# Reading the interface of a minibinder against OPG072

Our target is the probable FAD-linked sulfhydryl oxidase OPG072: MNPKHWGRAVWTIIFIVLSQAGLDGNIEACKRKLYTIVSTLPCPACRRHATIAIEDNNVMSSDDLNYIYYFFIRLFNNLASDPKYAIDVTKVNPL

Our starting design is an 86-residue minibinder: SILPKDFINFLKGLIKDDPKNRKKILKRIKGFKKFVKESKSKEDKRRVKVLVTIFAESIKKLIKNSNIPWKKEVLREYDKLKKMVN

Co-folded model of the target and the binder:
Amino acid sequence: MNPKHWGRAVWTIIFIVLSQAGLDGNIEACKRKLYTIVSTLPCPACRRHATIAIEDNNVMSSDDLNYIYYFFIRLFNNLASDPKYAIDVTKVNPL
Amino acid sequence: SILPKDFINFLKGLIKDDPKNRKKILKRIKGFKKFVKESKSKEDKRRVKVLVTIFAESIKKLIKNSNIPWKKEVLREYDKLKKMVN
């Protein structure tokens, strides 16, 4: 399945879930949903890369929503590979 | 097209009555419907079902407490999408 077709949909979900946590304060539910999302990506290499990055950066033990949010922005940039679609993290407002 | 930075601004504005936001969210729902239709293998259908379920529940929570006039239309389209994967 072409990442171009599913990527916008998946990243919409990720940022919706992050935004919900910013509104309701339930960071634990957010982290569980985010882990589920990346564990179900259509791309096997993407699934492996994302789960390793989450483990290596202690995302599941963090209670800092902005840390988690900027982590997923950087992860998106890494998975996209194409600088045309990269997010400039210096221009993204915190949650 | 919507970049991730646009998604964040879009989500912050989702509960505002902005016609651009209505068009954008309906376009994302249409994209998910296409994603569902393009999933052919058993495993891809299973993955899509998980993603669509999370999407539908998350959007419902975001707009549940909003007063936007197009709220009912969006909720109906998400319910249709959820039925497509069940």

The site is largely helical and hydrophobic. Binder helix 1 lies against target W11, F15 and I16, helix 2 covers target W6, A9 and I13, and helix 3 runs from target T40 toward Q20. Every structure and binding effect here comes from computation, not experiment. Each mutant is built on the best design so far and compared with it.

## S39→A

Our first entry, S39→A, is a predicted improvement on the start, and it stays. This binder loop position only grazes target M1, as serine or alanine. Binder L51 gains contact with target T40, but the local contacts offer no explanation.

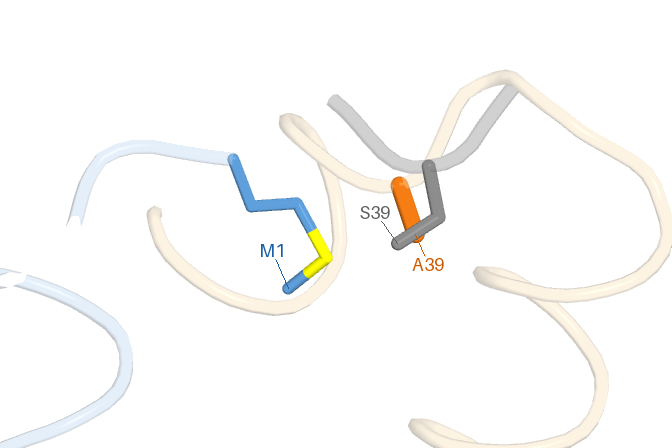
S39→A beside target M1, with the old side chain gray, the new one orange and target residues blue. The close-ups each come from a single predicted structure, whose polar contacts are dashed; a bond that most other predictions lack is treated as absent in the text.

## F7→L

With F7→L, predicted affinity is essentially neither gained nor lost, so phenylalanine remains. Either side chain rests against target F15 from helix 1, which suggests that this contact does not require an aromatic ring.

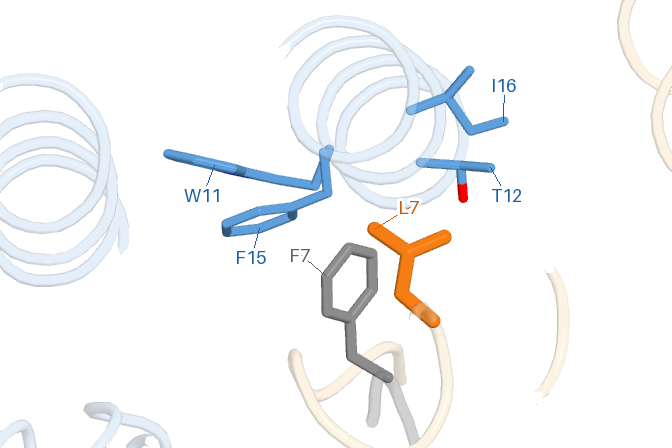
F7→L with target W11, T12, F15 and I16.

## D44→W

The D44→W mutant is expected to bind far worse, and it is dropped. On helix 3, aspartate touches target M1; tryptophan keeps that contact and adds target P42. The contacts don't explain the loss, though a bulky ring may be a poor replacement for a small charged group here.

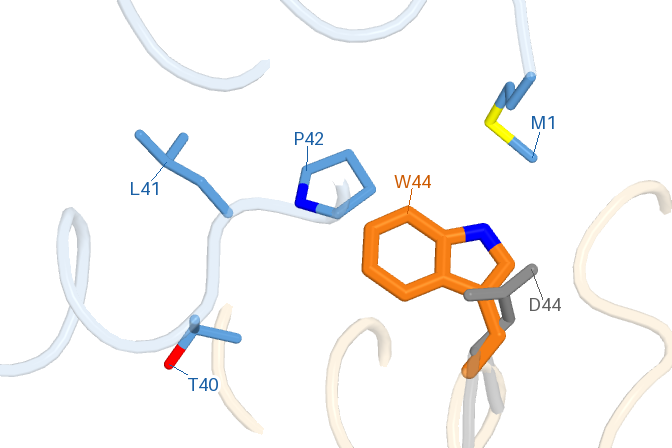
D44→W with target M1, T40, L41 and P42.

## F35→V

Bearing F35→V, the binder is predicted to bind less strongly, so F35 stays. Its ring reaches from helix 2 across target M1, W6 and A9, whereas valine meets target H5 and W6. The binder shifts, and helix 3 loses contacts with target I13, I16 and Q20. The large ring may help seat the whole binder.

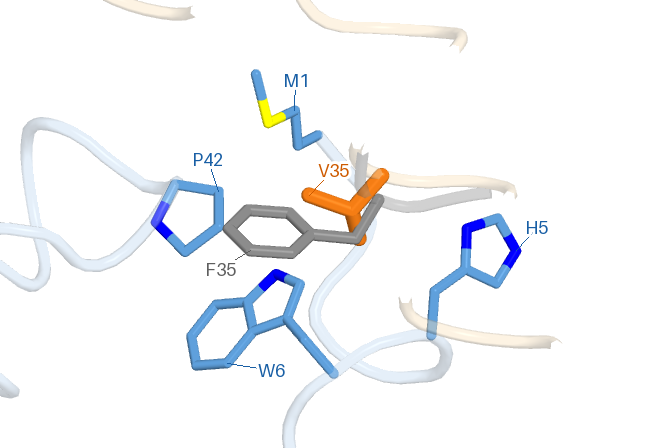
F35→V, with the old binder overlaid on the new pose, near target M1, H5, W6 and P42.

## F7→E/I59→S

Judged against the best design so far, F7→E/I59→S improves modelled binding, and both mutations carry forward. Glutamate still lies against target F15, while serine on helix 3 all but gives up isoleucine's contact with target I16. Binder R47 gains contact with target W6 and a hydrogen bond to the target T40 backbone. We cannot credit either mutation alone.

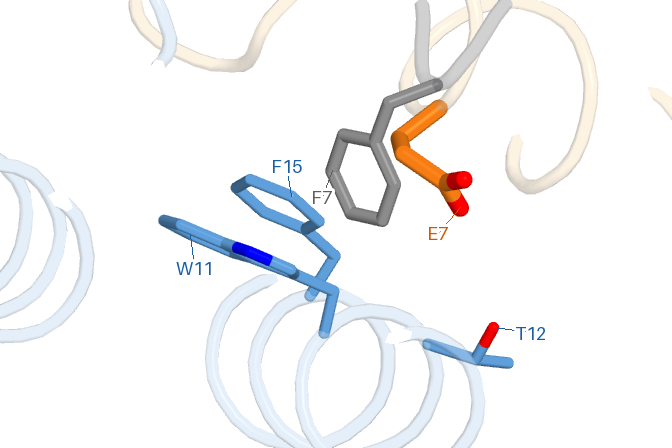
F7→E with target W11, T12 and F15.

## L62→M

L62→M is likely an improvement, and it is kept. Leucine on helix 3 contacts target Q20 and L23, and methionine reaches target S19 as well. Its flexible, unbranched chain may follow this partly polar surface more closely.

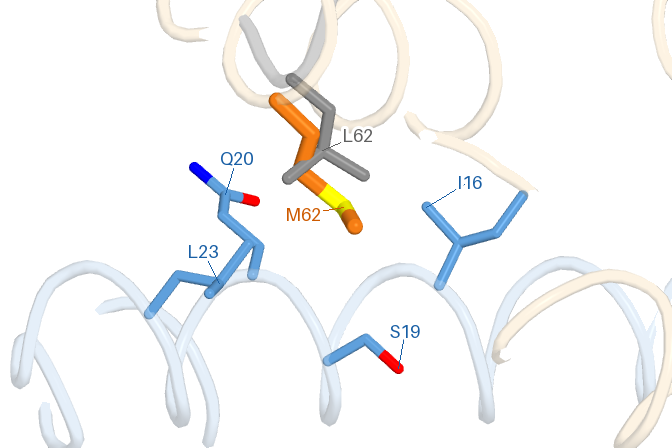
L62→M with target I16, S19, Q20 and L23.

## I8→W

Next comes I8→W, a predicted regression, so isoleucine remains. Tryptophan preserves this helix 1 position's contact with target F15 and adds target V92, while binder L51 loses target T40. Accommodating the ring may disturb packing elsewhere.

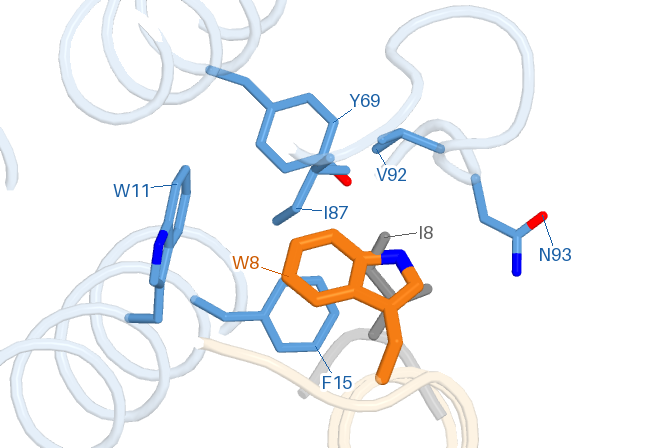
I8→W with target W11, F15, Y69, I87, V92 and N93.

## F32→L/L51→W

As a result of F32→L/L51→W, much predicted affinity is lost, and neither mutation is kept. On helix 2, the smaller leucine retains target A9 but loses T12 and I13. On helix 3, tryptophan trades target I13 and I37 for M1, V10 and P42, and hydrogen-bonds to target T40. Both positions thus let go of target I13, a plausible cost, although we cannot divide the blame.

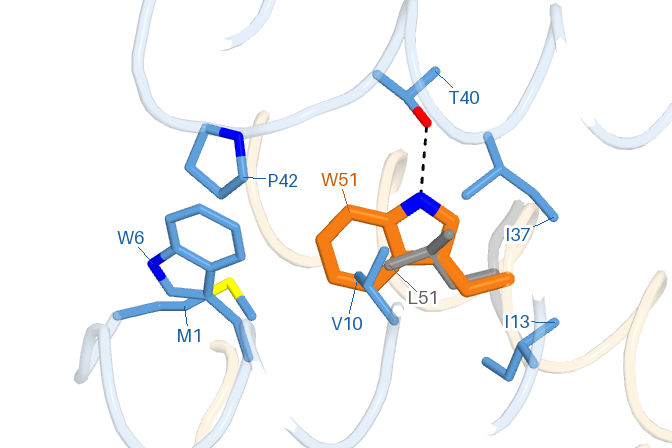
L51→W with target M1, W6, V10, I13, I37, T40 and P42.

## L11→A

The L11→A mutant is predicted to bind better and becomes the best design so far. Alanine touches target F15 and I16 just as leucine does. Along helix 1, binder P4, I8 and F10 gain contacts with target F76, I73 and T12, respectively. A smaller side chain may let the helix settle closer.

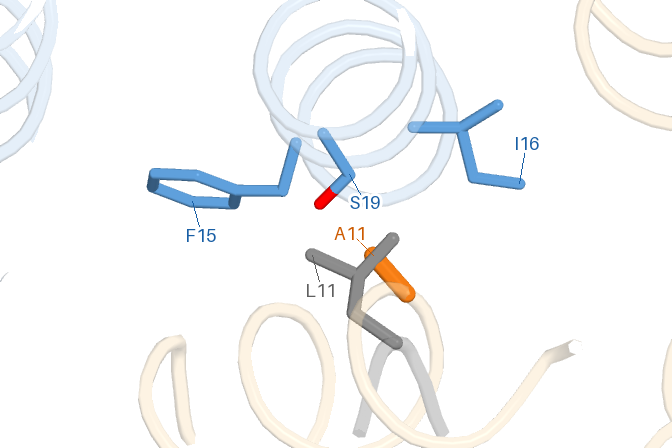
L11→A with target F15, I16 and S19.

## L51→S

Carrying L51→S, the binder has about the same computed binding strength, so leucine stays. Leucine contacts target W6, V10, I13, I37 and T40. Serine keeps target W6 and hydrogen-bonds to T40, which may offset the lost hydrophobic packing.

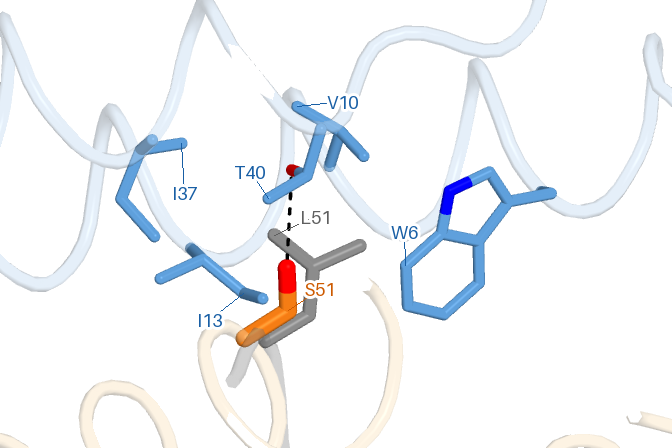
L51→S with target W6, V10, I13, I37 and T40.

## A11→I

Compared with the best design so far, A11→I diminishes predicted binding and is set aside. Both residues touch target F15 and I16, but binder E7 loses its salt bridge to target R8, and binder I8 and F10 lose contacts too. The branched side chain may prop helix 1 away.

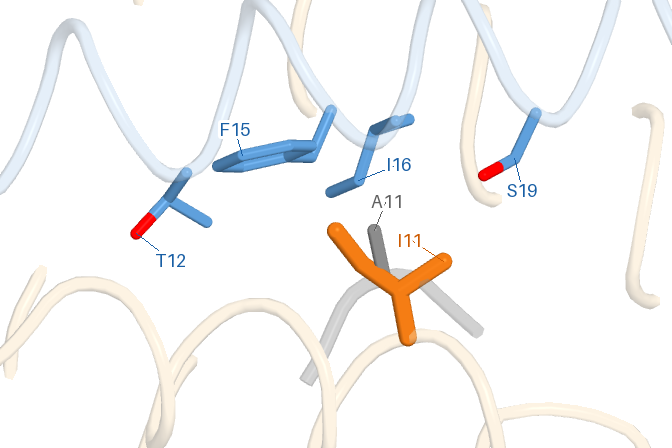
A11→I with target T12, F15, I16 and S19.

## L3→M/M62→I

L3→M/M62→I is likely a wash, and the pair is not retained. Binder loop position 3 still touches target Y85, and position 62 still meets target S19, Q20 and L23. These hydrophobic swaps look tolerated, though opposing effects could cancel.

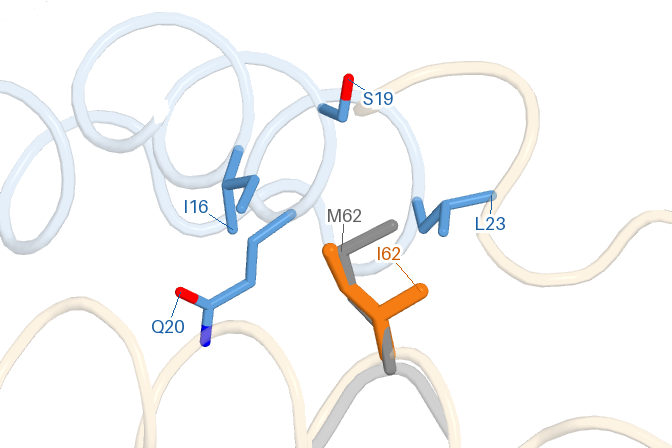
M62→I with target I16, S19, Q20 and L23.

## I8→E

I8→E is a computed improvement on the best design so far, and it carries forward. Isoleucine contacts target F15 and I73; glutamate lies along target F15 and V92 and hydrogen-bonds to the target N93 backbone. Tryptophan also reaches V92, so the advantage may come from a slimmer chain with a polar tip.

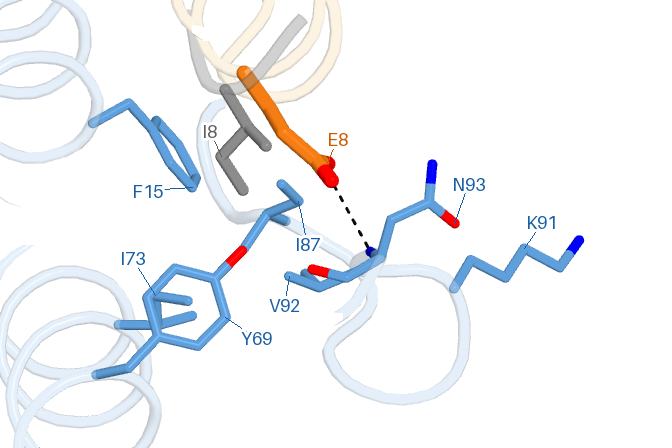
I8→E with target F15, Y69, I73, I87, K91, V92 and N93.

## A11→I alongside E8

When A11→I is made with binder E8 present, predicted affinity falls sharply, so alanine stays. Contacts with target F15 and I16 persist, but binder S1 loses its backbone hydrogen bond to target R8, and binder I2 leaves target K4 and R8. Again, bulk here seems to cost contacts elsewhere.

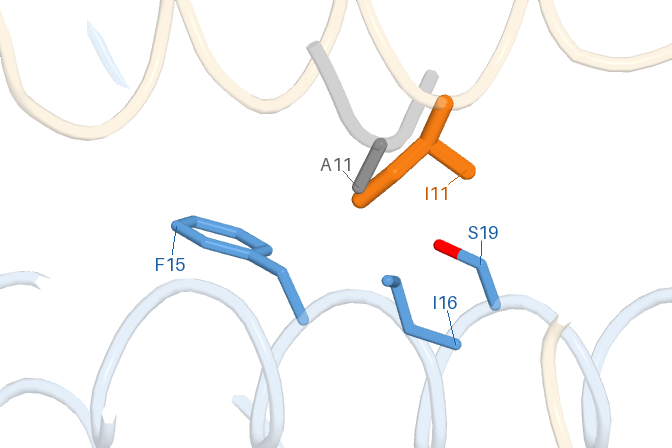
A11→I with target F15, I16 and S19.

## R47→K/L51→F

The R47→K/L51→F mutant is expected to bind about equally well and is not adopted. Lysine reproduces arginine's contacts, including the hydrogen bond to the target T40 backbone, and remains near the like charge of the target's own R47. Phenylalanine adds target V10 to leucine's contacts, but binder I54 and F55 lose some packing, perhaps balancing that gain.

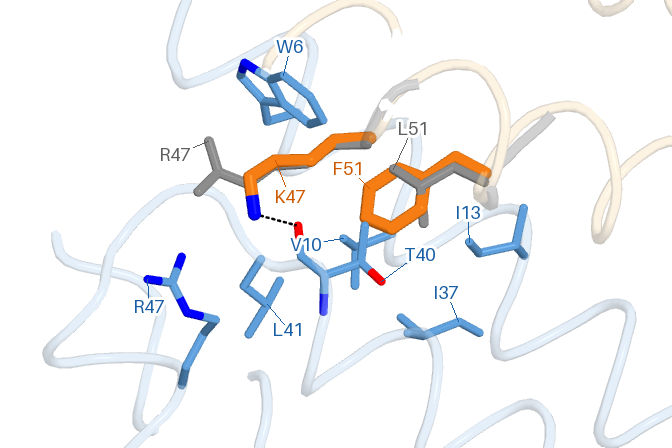
Binder R47→K/L51→F with target W6, V10, I13, I37, T40, L41 and R47.

## R28→Q

With R28→Q, the binder is predicted to hold the target less strongly, so arginine stays. From helix 2, it lies against target R8 and T12 and hydrogen-bonds to T12, which the shorter glutamine merely brushes. Those interactions apparently outweigh any repulsion between the two arginines.

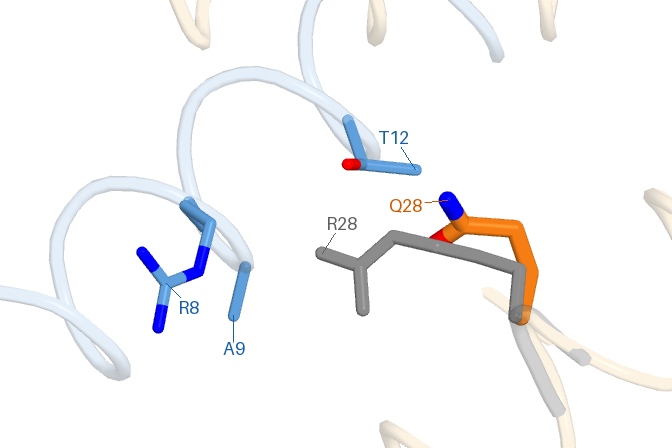
R28→Q with target R8, A9 and T12.

## F7→E/I8→E/L11→A/S39→A/I59→S/L62→M

The best design overall carries these six mutations: SILPKDEENFAKGLIKDDPKNRKKILKRIKGFKKFVKEAKSKEDKRRVKVLVTIFAESSKKMIKNSNIPWKKEVLREYDKLKKMVN

It is predicted to bind far better than the start, with a confidently modelled interface.

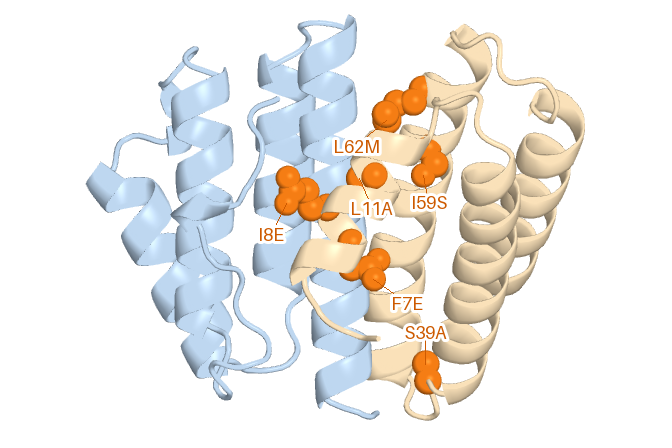
The final complex, with the target pale blue, the binder pale orange and side chains that differ from the start as orange spheres.

So what does this target want? On binder helix 1, the predictions favor a small residue at position 11, facing target F15 and I16, and glutamate at 8, reaching the target N93 backbone. Binder E7 pairs with target R8 and hydrogen-bonds to T12, although its benefit is never separated from I59→S.

On helix 2, they favor a large aromatic residue at 35, over target M1, W6 and A9, and arginine at 28, reaching target T12. Binder F32, L51, I54 and F55 together cover target I13. On helix 3, methionine is preferred to leucine at 62, while 51 accepts leucine, serine or, alongside R47→K, phenylalanine.

The predictions argue against leucine or isoleucine at binder position 11, tryptophan at 8 or 44, valine at 35, glutamine at 28, and the F32→L/L51→W pair. They favor side chains that let their neighbors reach the target too.